Antibody variants against a Verticillium cupin domain

The target is a Cupin type-1 domain-containing protein from Verticillium.

Target sequence: MEPAPTPPPSADAQHYPKHFPNMLKSYRPSDHDAFRRVLWTGLHSQLTTITVPEGGNMVEDIQSADQTITITTGSALAQVGSRNSPRQQALRAGDMLTVPAGAPCELVNTGPMPLGVLLVTSW

Starting antibody Fv, with heavy (HC) and light (LC) chains each numbered sequentially: VH: QVQLVQSGAEVKKPGASVKVSCKASGYTFTRYYIEWVRQAPRQGLEWMGEITPKDGSTRLNQKFKDRVTMTRDTSTSTVYMELSSLRSEDTAVYYCARSNLIERLAYWGQGTLVTVSS VL: DIVMTQTPLSLSVTPGQPASISCRSSQSLVNKDGFNSLYWYLHKPGQPPQLLIYEASYRFSGVPDRFSGSGSGTDFTLKISRVEAEDVGVYYCMQTWEDPDTFGGGTKVEIK

The two are predicted to dock like this:
Amino acid sequence: MEPAPTPPPSADAQHYPKHFPNMLKSYRPSDHDAFRRVLWTGLHSQLTTITVPEGGNMVEDIQSADQTITITTGSALAQVGSRNSPRQQALRAGDMLTVPAGAPCELVNTGPMPLGVLLVTSW
Amino acid sequence: QVQLVQSGAEVKKPGASVKVSCKASGYTFTRYYIEWVRQAPRQGLEWMGEITPKDGSTRLNQKFKDRVTMTRDTSTSTVYMELSSLRSEDTAVYYCARSNLIERLAYWGQGTLVTVSS
Amino acid sequence: DIVMTQTPLSLSVTPGQPASISCRSSQSLVNKDGFNSLYWYLHKPGQPPQLLIYEASYRFSGVPDRFSGSGSGTDFTLKISRVEAEDVGVYYCMQTWEDPDTFGGGTKVEIK
């Protein structure tokens, strides 16, 4: 099965800056939010919010693009790289993790509340 | 609700094969591994292997060599474990379980008793 | 294969009292990032096994906080701070450091 393709940029998003004030403090995952929501798509990058419910996890298997993961709320345990040589990192709010293209990545929500994630995908 | 529902109990003769099914629901089937663990009477747990439903690849315990085959059907969200050339020591309860890379064997099926007798 | 040795083999506990189960591996399970490939499971009568602790010390979702895991390298402990009737069953440790994954022999916990 192939990785999901890079989403095409939206015509409106490509040409205008979009401001997201205070996302690290103001973004709060909730039960009614979609698990993954694209906030903005430019020519070479995409900003996505991800909400991982309590007891949940996130698998990110995008092979063609670099990713930057920022934790906005909660705590996680991350695993990056092949199963034979994985790297692991505990993350808390404010932490950032880079994932190079071709590396699988998984996050587990280790806290009692929903995990908030900002994801930048770059191509 | 994550749920794994296995096929029913089986009675087999030595030399036969058994194919146990494990139907998954309540989550995105292709995002998680399925592993198989068995428990023979009065014994502990024994890992048999895993399948990656996204591409069908497997990692198998060498103890079972060429006797075990794991497959999946993504259209029905079902994995299968087939054990061939059955022996009496293969009498056991066979479990499927869902894993991610970090939370291994996190959700379990109800188990399938396979009895091998002459 | 990595050998996992559990002690004691069985444990009879008065309700409300603590319990402690030891698991020792034949090889170190800690990686260069400081994480241990060690898991704890409970197999209650009439039910399939259930995950309690992952990566030696992380409590799985829904597991009561009276369960805690500790240890690193080759020596690991599962503690139950106040044993309840629903905690009866056989406890297993498991390593995922190398294939094949292997389990300890189990520790039966029962109420006196």

All structures and binding effects described here come from computation, not from measurement.

What happens with LC Y54→R, which replaces a framework tyrosine resting against target V108? The variant is predicted to bind far worse than the starting design, which remains the baseline. No reliable bound structure emerges, so the arginine's contacts are unknown. A likely explanation is that the tyrosine ring covers the nonpolar valine well, whereas arginine brings a charge that is costly to shield from water.

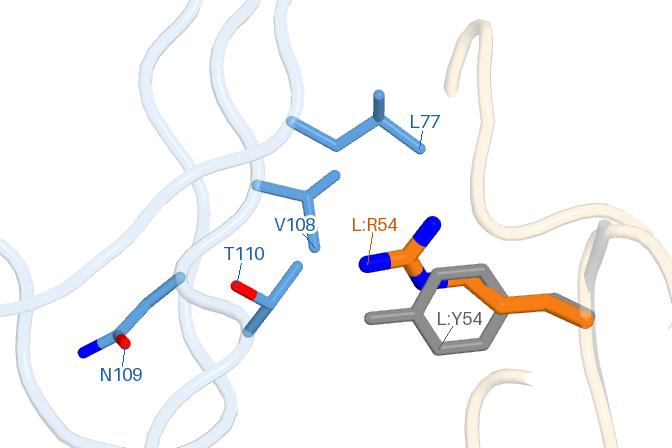
LC Y54→R is laid onto the earlier design's pose near target L77, V108, N109 and T110, with the old side chain gray, the new one orange and target residues blue. Only one of the repeated predictions is pictured each time, with dashes for its possible hydrogen bonds; the discussion ignores those that don't recur across predictions.

HC E103, in CDR-H3, also lies against target V108, so how does HC E103→Q fare? This mutation is computed to be strongly favorable, and it enters the baseline. The glutamine touches V108 just as the glutamate did, so the contacts alone do not explain the gain. Since the two side chains are almost the same shape, the benefit probably comes from removing a negative charge beside a hydrophobic group.

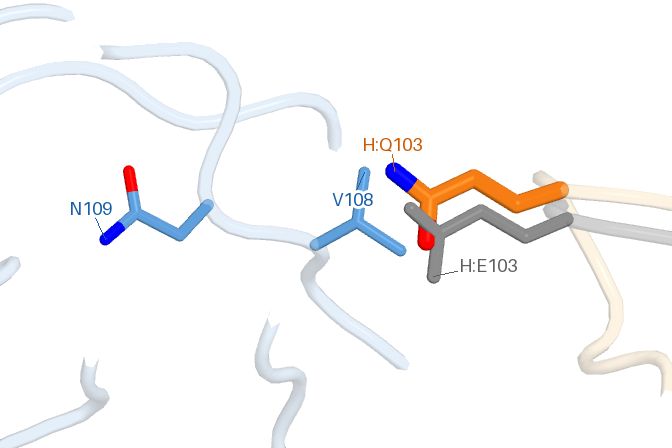
HC E103→Q is shown with target V108 and N109.

What does HC R31→K + Q103→L do, given that R31 in CDR-H1 has no lasting contact with the target and Q103 sits on target V108? The double mutant is predicted to bind better, and both mutations are carried forward. HC K31 lies against target V59 and hydrogen bonds to its backbone, although it also comes near the positive charge of target R36. HC L103 keeps the V108 contact, reaches target N57 and makes a backbone hydrogen bond to target E106. Nearby, HC Y32 shifts its packing from target N57 to V59, HC N100 also meets V59, and HC L101 trades target R83 for Q79. Leucine plausibly suits the nonpolar surface of V108, while lysine adds an attachment point, but this round cannot divide the credit between them.

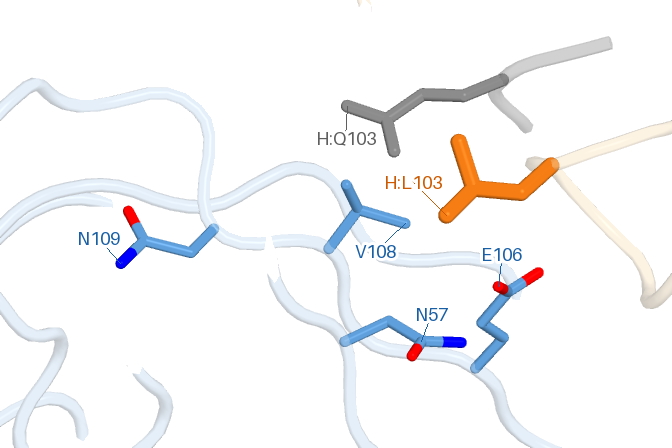
HC Q103→L is shown with target N57, E106, V108 and N109.

In CDR-L2, LC Y58 lies across target L77 and T110. What is the effect of LC Y58→S? Binding is predicted to be much worse, and the baseline keeps its tyrosine. The variant cannot be placed on the target with confidence. Serine retains a hydroxyl but has neither the reach nor the broad face of the ring, which suggests that this position needs bulk to cover L77 and T110.

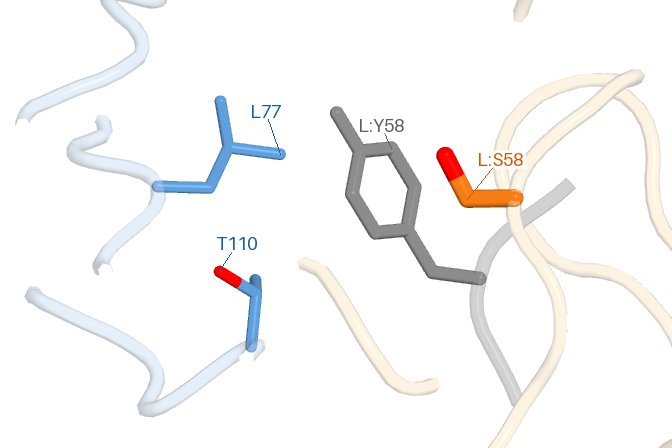
LC Y58→S is shown with target L77 and T110.

How does HC K31→N compare with the lysine, which touches target V59, bonds to its backbone and sits near target R36? The exchange is computed to be unfavorable, so K31 stays. Asparagine still touches V59 and avoids the like-charge pairing with R36, but the backbone hydrogen bond is gone. The shorter side chain may be unable to make that bond, which appears to be worth more than the relief from repulsion.

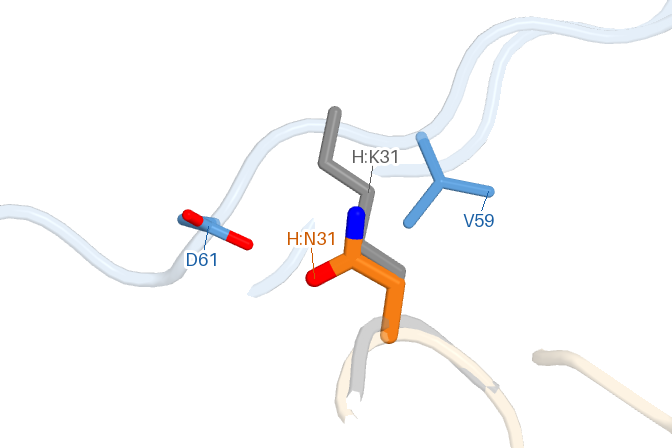
HC K31→N is shown with target V59 and D61.

And HC K31→F, which puts an aromatic ring where the lysine meets target V59? This variant is predicted to bind far worse, and the baseline is unchanged. There is no trustworthy pose from which to read contacts. Phenylalanine has no side-chain hydrogen bond donor, and its rigid ring may fit poorly where a slender chain lay. A positive charge alone does not seem to secure the contact either, since the original arginine never settled on the target.

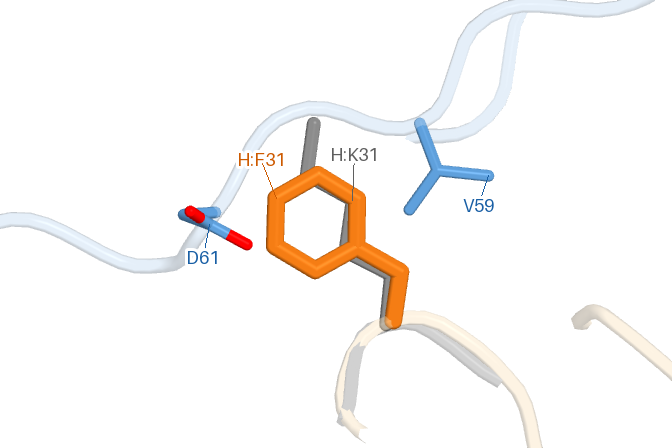
HC K31→F is laid onto the earlier design's pose beside target V59 and D61.

What follows from HC Y32→Q + L101→Q? In the baseline, HC Y32 hydrogen bonds to target N57 and leans on V59, while HC L101 in CDR-H3 fits against target Q79, P104, C105 and E106. The pair is computed to be highly unfavorable and is not kept. HC Q32 preserves the bond to N57 but leaves V59. HC Q101 hydrogen bonds to Q79, touches target R83 and keeps its packing and backbone bond with E106, but loses P104 and C105. HC K31 and N100 also stop packing against V59, and HC I102 leaves target A78. New contacts, including a hydrogen bond from HC Y107 to the backbone of target G55, evidently do not compensate. Lost nonpolar packing is the likely cause, though either mutation or both could be responsible.

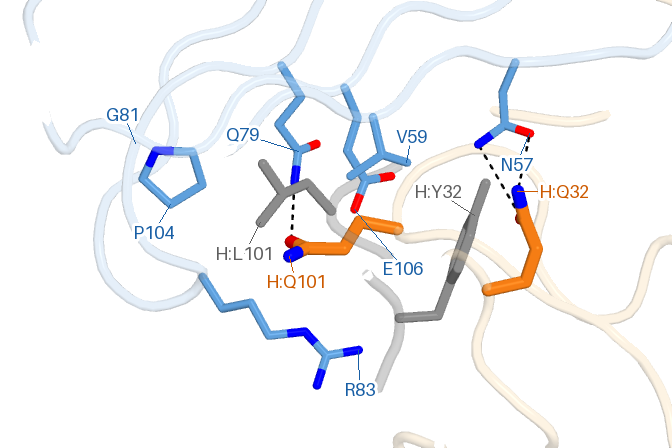
HC Y32→Q + L101→Q is shown with target N57, V59, Q79, R83, P104 and E106.

What if only the leucine that touches target Q79, P104, C105 and E106 changes, as in HC L101→H? The prediction is for much worse binding, and leucine remains in the baseline. Histidine keeps the Q79 contact and the backbone hydrogen bond to E106, but no longer packs along the stretch from P104 to E106. Both polar replacements tried here give up P104 and C105, which points to a site that prefers an aliphatic side chain.

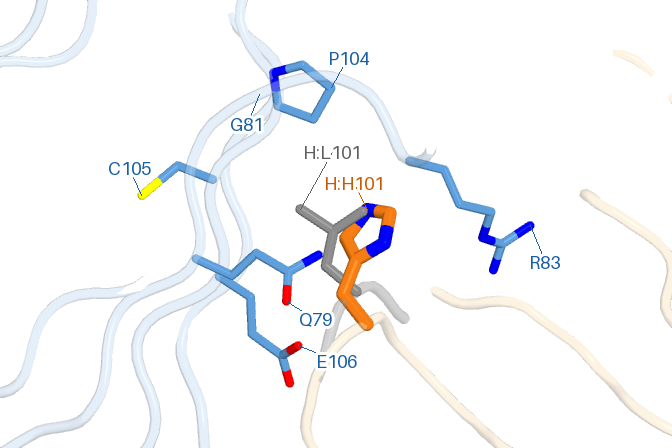
HC L101→H is shown with target Q79, G81, R83, P104, C105 and E106.

HC R104, in CDR-H3, sits close to another positive charge, target R83. How does the design respond to HC R104→P? The mutation is computed to be very unfavorable, so the arginine is retained. Proline makes no stable contact with the target. HC Y33 gains a hydrogen bond to R83 and HC K31 is no longer close to target R36, but HC L101 loses its hold on target P104 and C105. Proline restricts the backbone and lacks an amide hydrogen, so it may reshape the loop at a cost greater than any repulsion it removes.

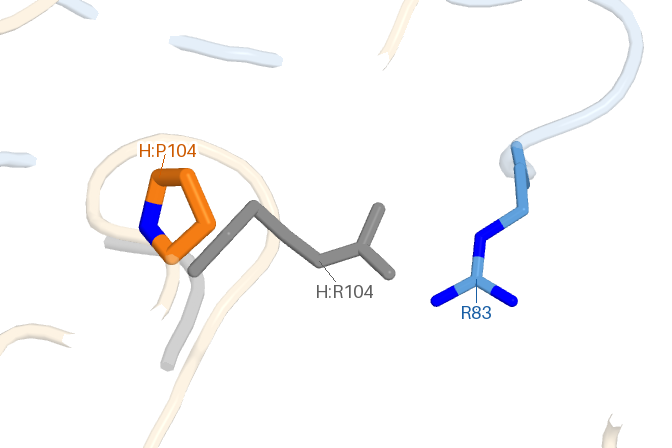
HC R104→P is shown with target R83.

What comes of HC N100→S, which shortens a CDR-H3 residue lying against target V59 and E106? The serine variant is predicted to bind better and becomes the baseline. HC S100 forms a hydrogen bond to E106 in place of the asparagine's packing contacts. Elsewhere, HC L103 loses its backbone bond to E106, and LC K32 comes up against the like-charged target R87. A small hydroxyl may simply be better placed to bond with the glutamate than the larger amide is.

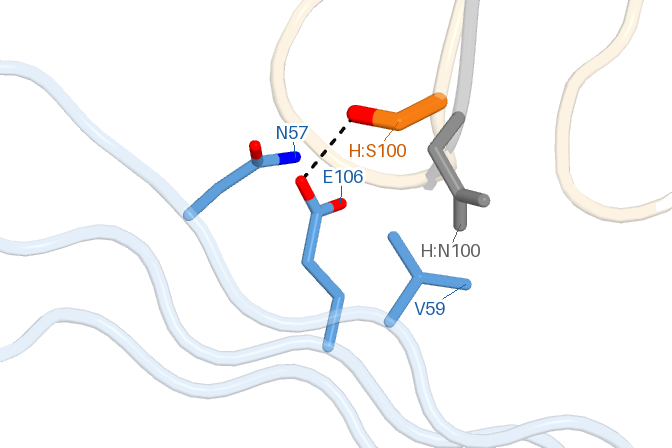
HC N100→S is shown with target N57, V59 and E106.

In this baseline, LC D101 of CDR-L3 forms a salt bridge with target R83. Where does LC D101→L leave the design? Predicted binding is about the same, and the aspartate stays. The leucine finds no steady partner, and R83 also loses its salt bridge with LC D99 and its bond to the backbone of LC T96. However, R83 now pairs with HC E50 and packs against HC Y33 and HC L101. This flexible loop arginine seems able to use partners on either chain, with one arrangement roughly making up for the other.

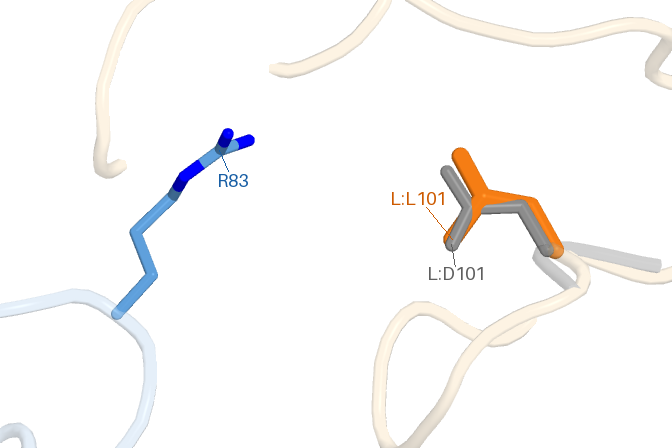
LC D101→L is shown with target R83.

What about LC K32→S, in CDR-L1, where the lysine touches target R87 despite their matching charges? This round is computed to be essentially neutral and leaves the baseline as it is. Serine has no persistent contact with the target. The packing and the repulsion disappear together, so they may cancel, or both may be weak.

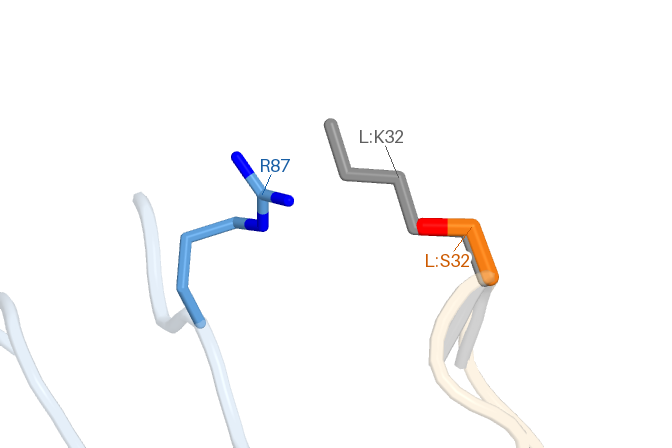
LC K32→S is shown with target R87.

HC I102, in CDR-H3, contacts target L77, A78, Q79, E106 and V108. How does HC I102→M perform? It is predicted to bind about as well as the baseline, which keeps isoleucine. Methionine loses V108 but preserves the other contacts, along with the backbone hydrogen bond to E106. The site appears to accept either a branched or an unbranched hydrophobic side chain of about this size.

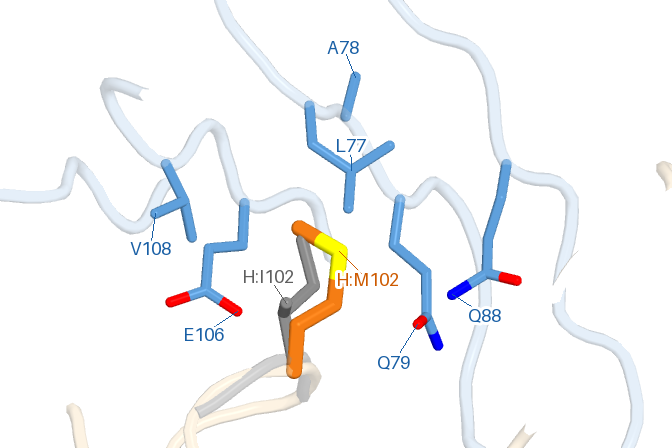
HC I102→M is shown with target L77, A78, Q79, Q88, E106 and V108.

What happens when LC K32→G removes the side chain beside target R87 altogether? Computed binding hardly changes, and the mutation is not adopted. Like serine, glycine makes no lasting contact with the target. With lysine, serine and glycine performing alike, this side chain probably contributes little on balance.

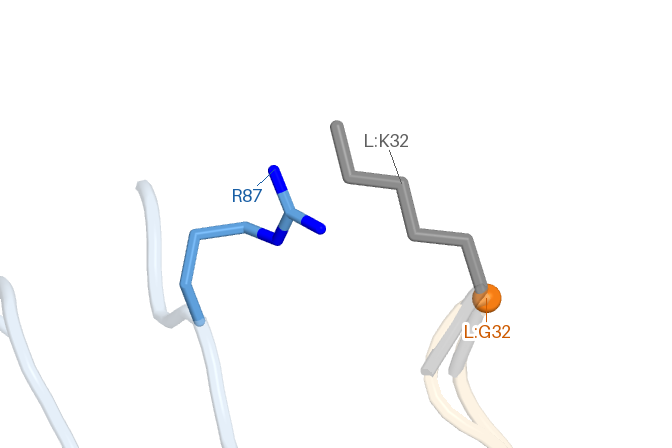
LC K32→G is shown with target R87.

The best design overall carries HC R31→K + N100→S + E103→L, and it is predicted to bind far better than the start, with a confidently modelled interface.

Its sequence: VH: QVQLVQSGAEVKKPGASVKVSCKASGYTFTKYYIEWVRQAPRQGLEWMGEITPKDGSTRLNQKFKDRVTMTRDTSTSTVYMELSSLRSEDTAVYYCARSSLILRLAYWGQGTLVTVSS VL: DIVMTQTPLSLSVTPGQPASISCRSSQSLVNKDGFNSLYWYLHKPGQPPQLLIYEASYRFSGVPDRFSGSGSGTDFTLKISRVEAEDVGVYYCMQTWEDPDTFGGGTKVEIK

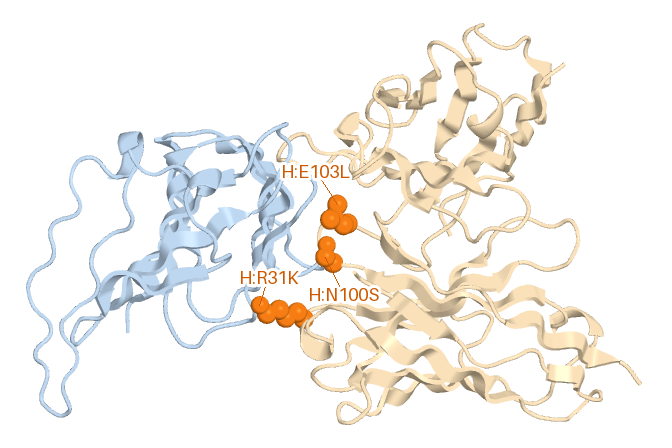
The whole final complex is shown with the target pale blue, the binder pale orange and the side chains that differ from the start as orange spheres.

The predictions favor a binder that covers the target's strand surface around L77, Q79 and V108 with nonpolar side chains. In CDR-H3, that means leucine at HC 101, isoleucine or methionine at HC 102, and an uncharged residue at HC 103, where the best design has leucine. The tyrosines at LC 54 and LC 58 extend this cover over target V108, L77 and T110. Around it, the favored polar residues are those that make well-placed hydrogen bonds: serine at HC 100 for target E106, and lysine at HC 31 for the backbone of target V59.

LC 32 and LC 101, which face target R87 and R83, tolerate the replacements tried with no predicted gain. The computed results argue against charged residues facing target V108, a small residue at LC 58, polar side chains at HC 101, asparagine or phenylalanine at HC 31, and proline at HC 104. They also suggest that a nearby like charge is a poor reason to replace a residue if doing so costs a hydrogen bond or disturbs the packing of CDR-H3.